A nanobody against a PaaI family thioesterase

The target was a PaaI family thioesterase: MDIANAFLEHLGTRLVAWETGFCRLELDIEPRHLNRQSSLQGGVTATLLDAACGYAGLITDADGQPVNALTLMLSISYHARAQEGLLIAEGRVTGGGRRIYFASAELRTADGRLVATAQGTFKRS

The starting nanobody, numbered sequentially like the target, was: QLQLVESGGGLVQAGGSMRLSCAASRNISPGRGGWHRQAPGKQRELVAKIVRDITDYADSVKGRFTISRDNTKNTVYLQMNSLKVEDTAVYYCAAFEVISSKTYWGQGTQVTVSS

Predicted structure:
Amino acid sequence: MDIANAFLEHLGTRLVAWETGFCRLELDIEPRHLNRQSSLQGGVTATLLDAACGYAGLITDADGQPVNALTLMLSISYHARAQEGLLIAEGRVTGGGRRIYFASAELRTADGRLVATAQGTFKRS
Amino acid sequence: QLQLVESGGGLVQAGGSMRLSCAASRNISPGRGGWHRQAPGKQRELVAKIVRDITDYADSVKGRFTISRDNTKNTVYLQMNSLKVEDTAVYYCAAFEVISSKTYWGQGTQVTVSS
């Protein structure tokens, strides 16, 4: 947590809500996020969903420091294109224990249109 | 650029209460936020912090001060009860932006507790 995430920062990602088992990330779409068809690049979608799942399940150690997590599996379903405006990714822990957790995430436009969903498996250090 | 604006300070009698607010220029939930204070001739000290849903306080204010936040308003609060003259200080809010790992500070608001 105390180390910047350079990739997420480069994309312009913001963590706007973060509770036990839940997080919300936001991203304003810019030309650098788009593919040649002027639609959101699938890799950006994947990055947001992965981060939402990851942050949702982070815990703190005895010293109050975040415990890192690694993605073991991430499955993504792409539902709709997005070309502009605010993207909202919300991640939720759906199960697991101290070392392995499961999470899901949804990516939506500001007006609520579902862009993509994900579910994944994560390992805490 | 994230900006923090403190409000709610002023003059209060000992034993009284006061609520400070720290409004952020954009969504800054819920990494680490906090209040620090600096009395004349003293170093700035941590008063209260909130990390996600965990709060922590300096010993000198435990039981009297409560930190809270309202993510819908991008605002962090410090409720100060049973104020003492030694609580007189400039109070600064701080916010930690998780993705960038940057700490942002407000300009400070004066709290003066008269006997």

None of these binders was made or assayed, and all structures and binding effects are predictions.

The first variant carried the binder substitutions S29→T, I99→L and S101→H. Predicted binding afterwards was weaker. In the parent's CDR3, I99 had formed a backbone hydrogen bond with target N5 and nestled among target L8, E9, T13, R14 and L15, while S101 bonded to the backbone of target D2. Reshaping this close-fitting loop may have been costly, but the variant had no reliable pose to inspect.

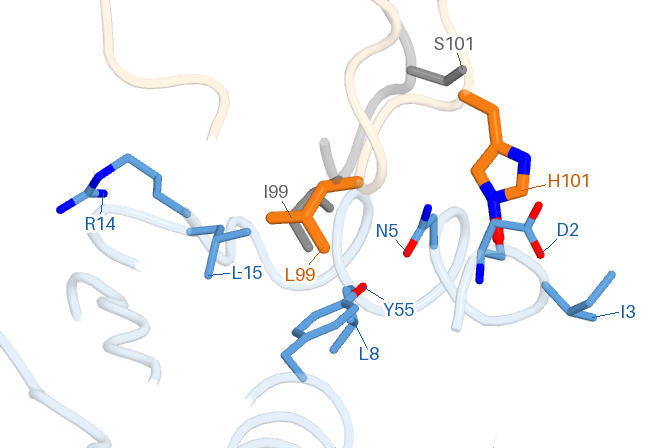
I99→L and S101→H are shown with old side chains gray, new ones orange, and target residues, including D2, N5 and L15, blue. Each close-up shows one of several predicted models, with close polar atoms joined by dashes; the text follows the consensus of the predictions, so the two can differ.

For S29→F, R52→Y and S100→K, the prediction was that binding deteriorated. R52 in CDR2 had rested on target W18 and bonded to the backbone of target L58, while both serines only grazed the surface. No convincing complex emerged, leaving the cause unresolved.

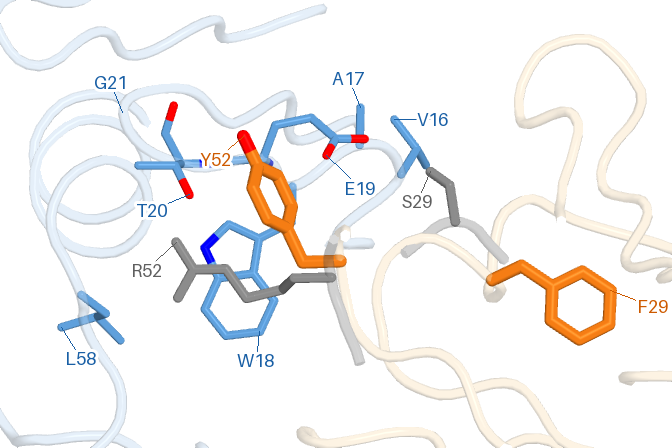
R52→Y and S29→F are overlaid on the parent's pose near target V16, W18 and L58.

The set R52→V, D56→Y, F96→T and V98→P improved predicted affinity, and this variant became the parent. V52 gave up arginine's hydrogen bond and lay against target W18, L58 and T60, a largely nonpolar patch suited to valine. P98 kept only target L15, T96 lost target D2, and Y56 made no lasting contact. The binder shifted, bringing its N27 into a hydrogen bond with the backbone of target L15. Proline may have stiffened CDR3, although no substitution was isolated.

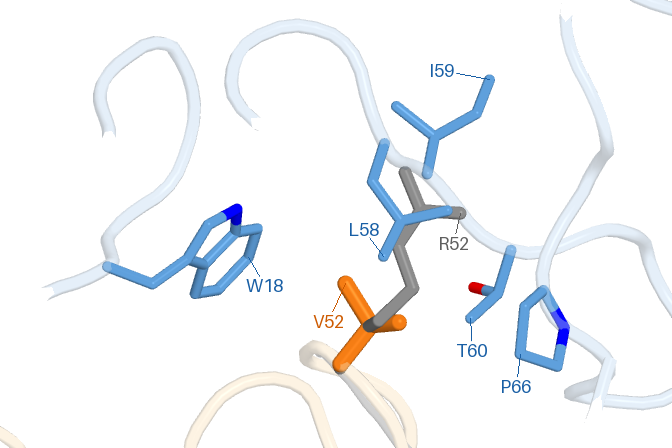
R52→V is shown near target W18, L58 and T60, with the earlier binder overlaid on the variant's pose.

Under S29→L, S100→T and S101→F, modelled binding was far worse. Binder S29 had touched target W18, and S101 had bonded to the backbone of target I3. Larger, nonpolar side chains may not have fitted there, though the variant could not be placed reliably.

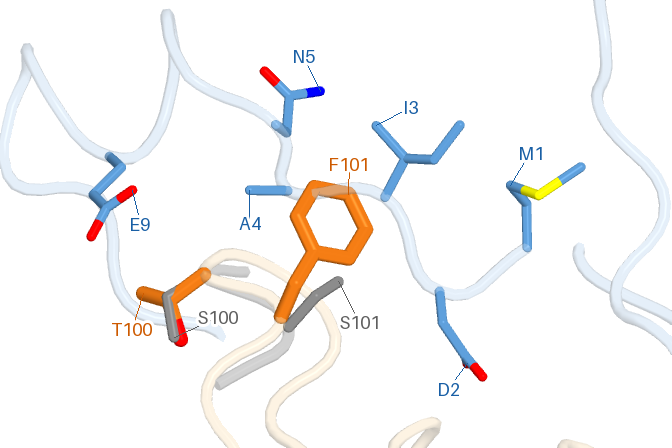
S101→F and S100→T are overlaid on the parent's pose near target D2, I3 and E9.

Binding after S29→N and R32→I, both in CDR1, was predicted to be much weaker. No dependable pose remained. Isoleucine could not replace the salt bridge from binder R32 to target D2, which may have steadied this parent's orientation.

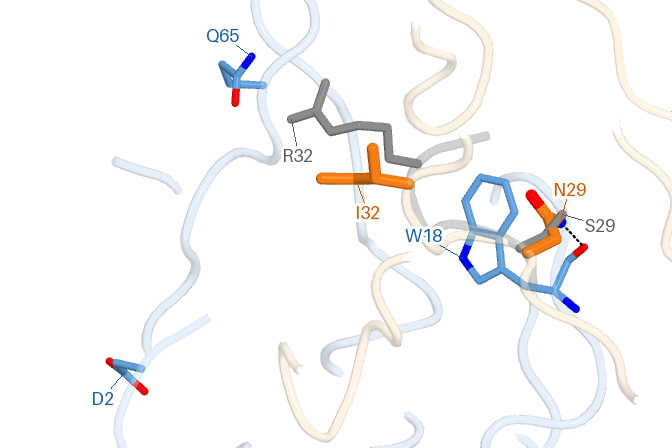
S29→N and R32→I appear with target D2, W18 and Q65.

With N27→Q, V51→L and S100→D, computed binding deteriorated sharply. Binder N27 had bonded to the backbone of target L15, and V51 had touched target P66. Lengthening both could have spoiled their fit, but there was no trustworthy complex to confirm it.

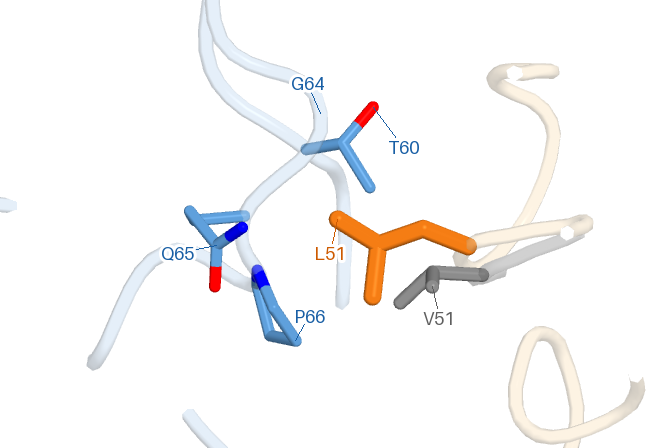
V51→L is overlaid on the parent's pose beside target T60, G64 and P66.

The combination P30→K, D53→H, I54→T and S101→W severely compromised predicted affinity. Binder P30 had leaned on target W18 and L58, and I54 on target T60 and G64. The new placement was uncertain; polar groups at those contacts and a bulky ring at binder position 101 were both plausible liabilities.

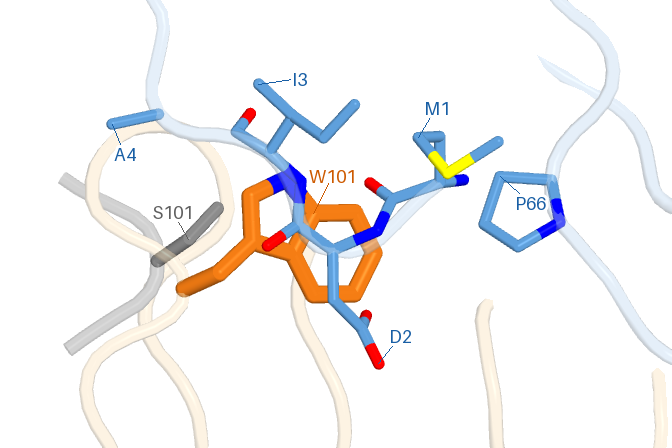
S101→W is overlaid on the parent's pose near target M1, D2 and I3.

Under N27→D and S29→T, binding was expected to be far worse. Aspartate lacks the amide donor with which binder N27 probably engaged the backbone of target L15, and threonine added a branch where S29 had met target W18. Without a credible pose, neither could be singled out.

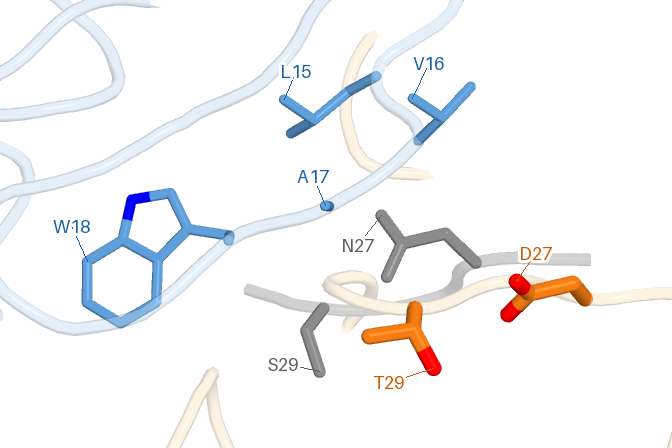
N27→D and S29→T appear beside target L15 through W18.

Binding after S29→N, R32→I and S101→G was predicted to be stronger, and all three were carried forward. In a shifted pose, I32 traded the salt bridge for nonpolar contact with target I3, N29 left target W18, and G101 only brushed target A4. Binder K49 gained a hydrogen bond to the backbone of target G64 as binder N27 lost its contacts. Because the first two substitutions had fared badly on the same parent, glycine made the difference in this combination, perhaps by giving CDR3 room to settle.

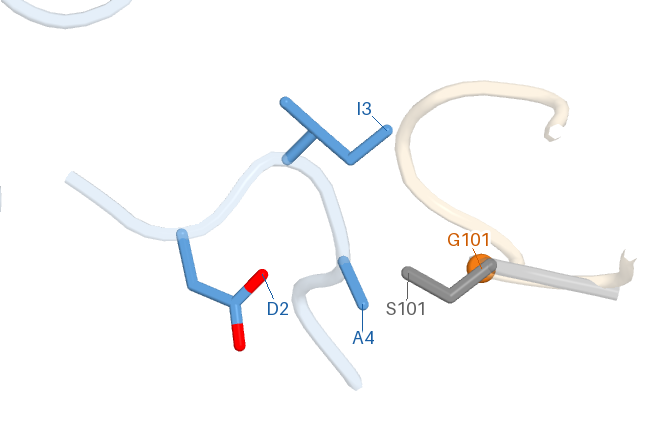
S101→G appears with target D2, I3 and A4.

For P30→L and I54→Y, predicted binding held roughly steady, and the parent was kept. L30 lost proline's contacts along the target strand from L15 to W18, whereas Y54 reached target I59 and T60. Losses and gains may have cancelled.

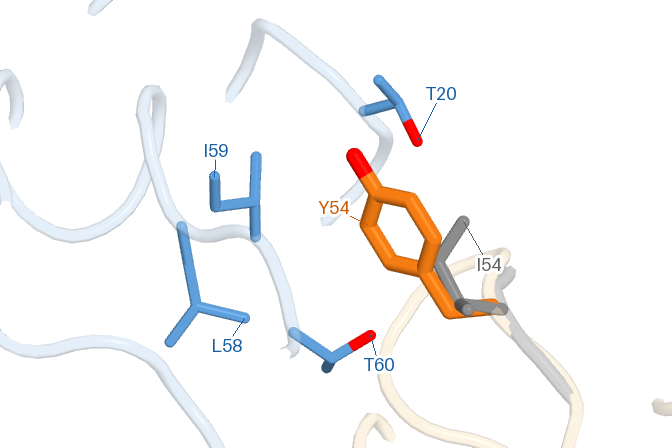
I54→Y appears with target T20, L58, I59 and T60.

Together, I32→A, Y56→D and P98→V greatly reduced modelled affinity. A32 no longer reached target I3, and D56 lost the contacts that tyrosine had by then made with target D63 and G64. The pose moved, and binder K49 lost its hydrogen bond. V98 touched more of the target than proline had, apparently without compensating.

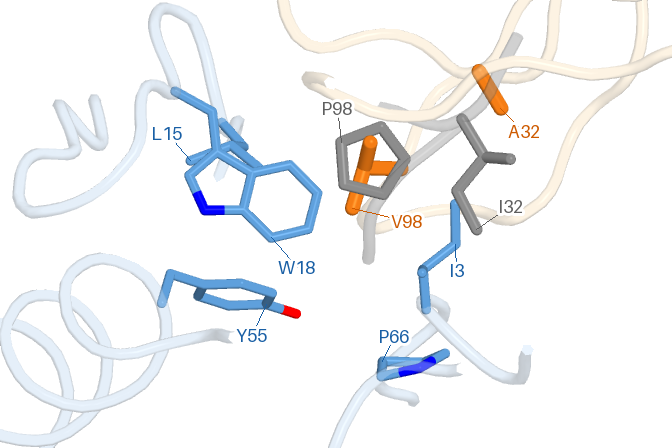
P98→V and I32→A appear near target I3, L15 and Y55.

Under G31→N and P98→V, predicted binding was worse. N31 made no stable contact, while V98 spread across target I3, L15, W18 and Y55. However, binder I99 lost a backbone hydrogen bond with target I3, suggesting that loop geometry mattered more than added packing.

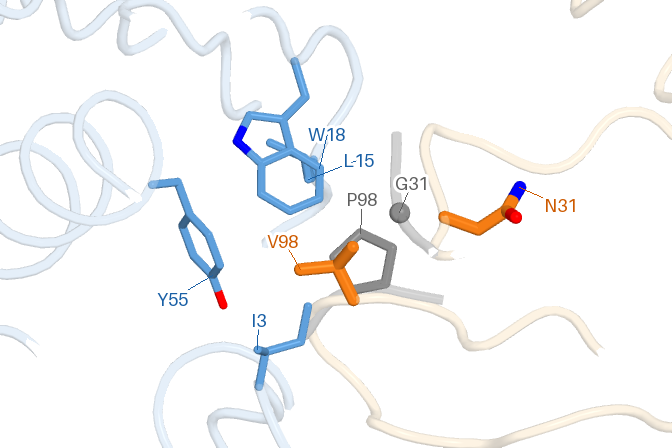
P98→V and G31→N appear with target I3, L15, W18 and Y55.

Binding after G33→L and I54→E was computed to be stronger, and this variant became the parent. Where isoleucine had only skimmed target T60, E54 formed a hydrogen bond, a natural pairing of carboxylate and hydroxyl. L33 had no persistent target contact, though it could have helped indirectly.

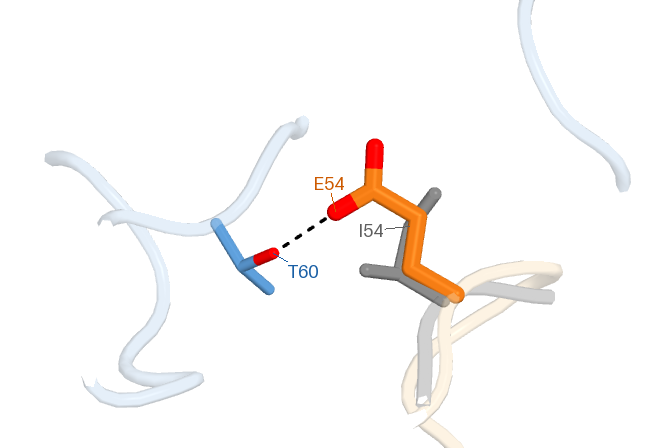
I54→E appears beside target T60.

With G31→L and D53→E, predicted binding improved, and both were retained. E53 bonded to the backbone and side chain of target T20 just as aspartate had, and L31 made no steady contact. The gains lay elsewhere: binder N27, N29 and P98 formed hydrogen bonds to the backbones of target V16, W18 and A4, respectively, while binder T96 and I99 released target I3. The benefit probably came through adjusted loop conformations.

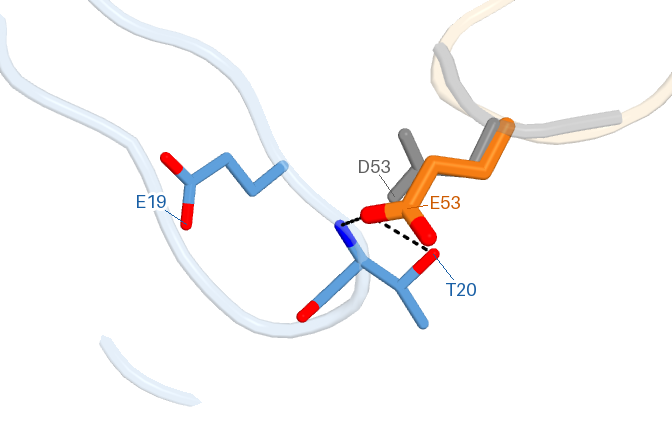
D53→E appears with target E19 and T20.

Predicted affinity for P30→A, V52→W, Y56→W and S100→G was badly compromised. W52 extended to target L58 and I59, and W56 added a hydrogen bond to the backbone of target D63. Yet binder N27 and E53 lost their bonds to the backbones of target V16 and T20. The large rings may have displaced these polar anchors.

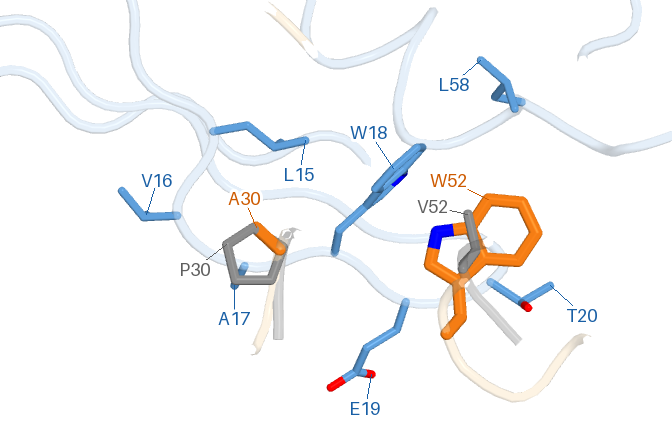
V52→W and P30→A appear near target L15, W18, T20 and L58.

Under E53→D, I99→M and S100→R, modelled binding was worse. D53 preserved the bonds to target T20, and R100 touched target E9 without forming a salt bridge. M99 kept its backbone bond to target N5 but lost target E9, R14 and L15, so flexible methionine may have suited the site less than a β-branched residue.

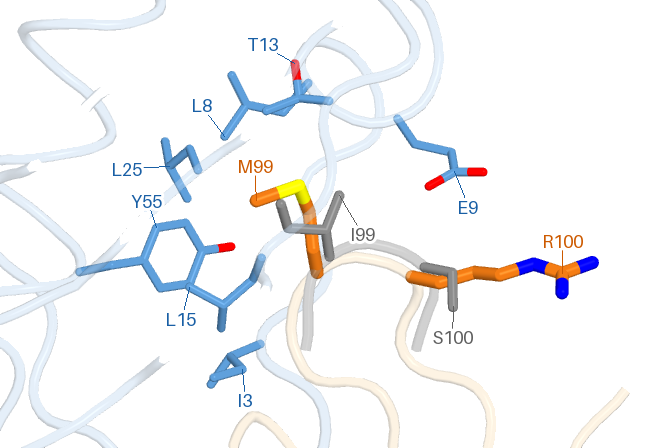
I99→M and S100→R appear near target L8, E9, T13 and Y55.

Binding after I99→V and S100→D was predicted to be about the same, and the parent stayed. V99 kept the bond to target N5 but packed only against target L8 and E9. D100 brought a like charge near that glutamate, and binder P98 lost its bond to target A4. The contacts did not explain why this cost so little.

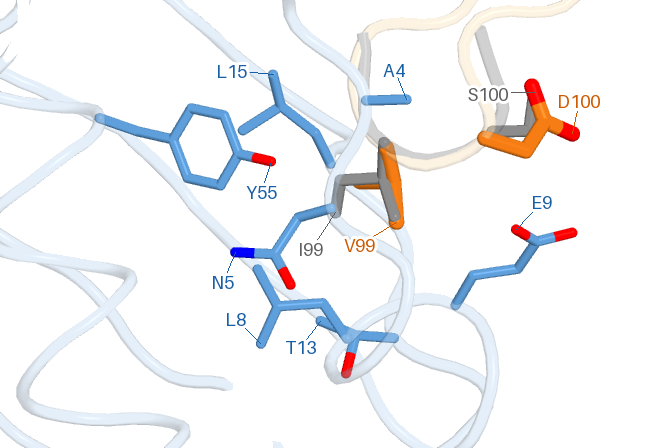
I99→V and S100→D appear near target N5, L8 and E9.

The best design was the variant that introduced G31→L and D53→E, with a confidently modelled interface and far better predicted binding than the start: QLQLVESGGGLVQAGGSMRLSCAASRNINPLILGWHRQAPGKQRELVAKIVVEETYYADSVKGRFTISRDNTKNTVYLQMNSLKVEDTAVYYCAATEPISGKTYWGQGTQVTVSS

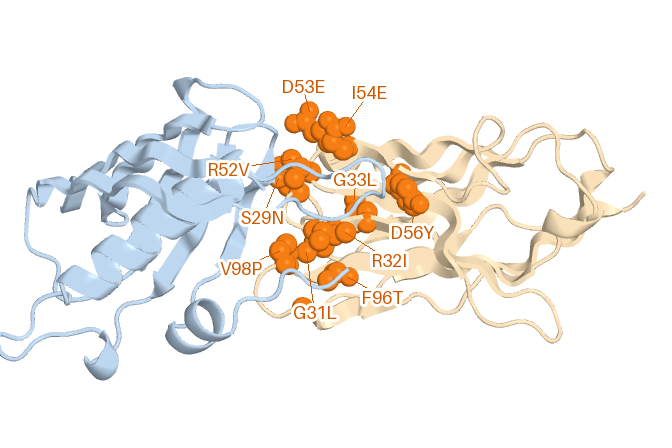
The final complex is shown with the target pale blue, the binder pale orange, and side chains that differ from the start as orange spheres.

Overall, the predictions favored a binder that hydrogen-bonded to the target's exposed backbone and covered nearby nonpolar surface with compact side chains. In CDR3, this meant P98 against target I3, L15 and W18, a β-branched residue at 99 pairing with target N5, and glycine at 101. In CDR1, it meant N27 and N29 along the backbone of target V16 and W18, with nonpolar I32 on target M1 and I3. In CDR2, it meant valines at 51 and 52, an acid at 53 for target T20, and K49 and Y56 at the target loop around G64. E54 arrived with a predicted gain, although its hydrogen bond was not among the final contacts.

The predictions disfavored variants with rings at binder positions 52 or 101, methionine or leucine at 99, or a return to valine at 98, though each of these came with other substitutions. Extra packing was generally best avoided when it cost the binder its hydrogen bonds to the target's backbone.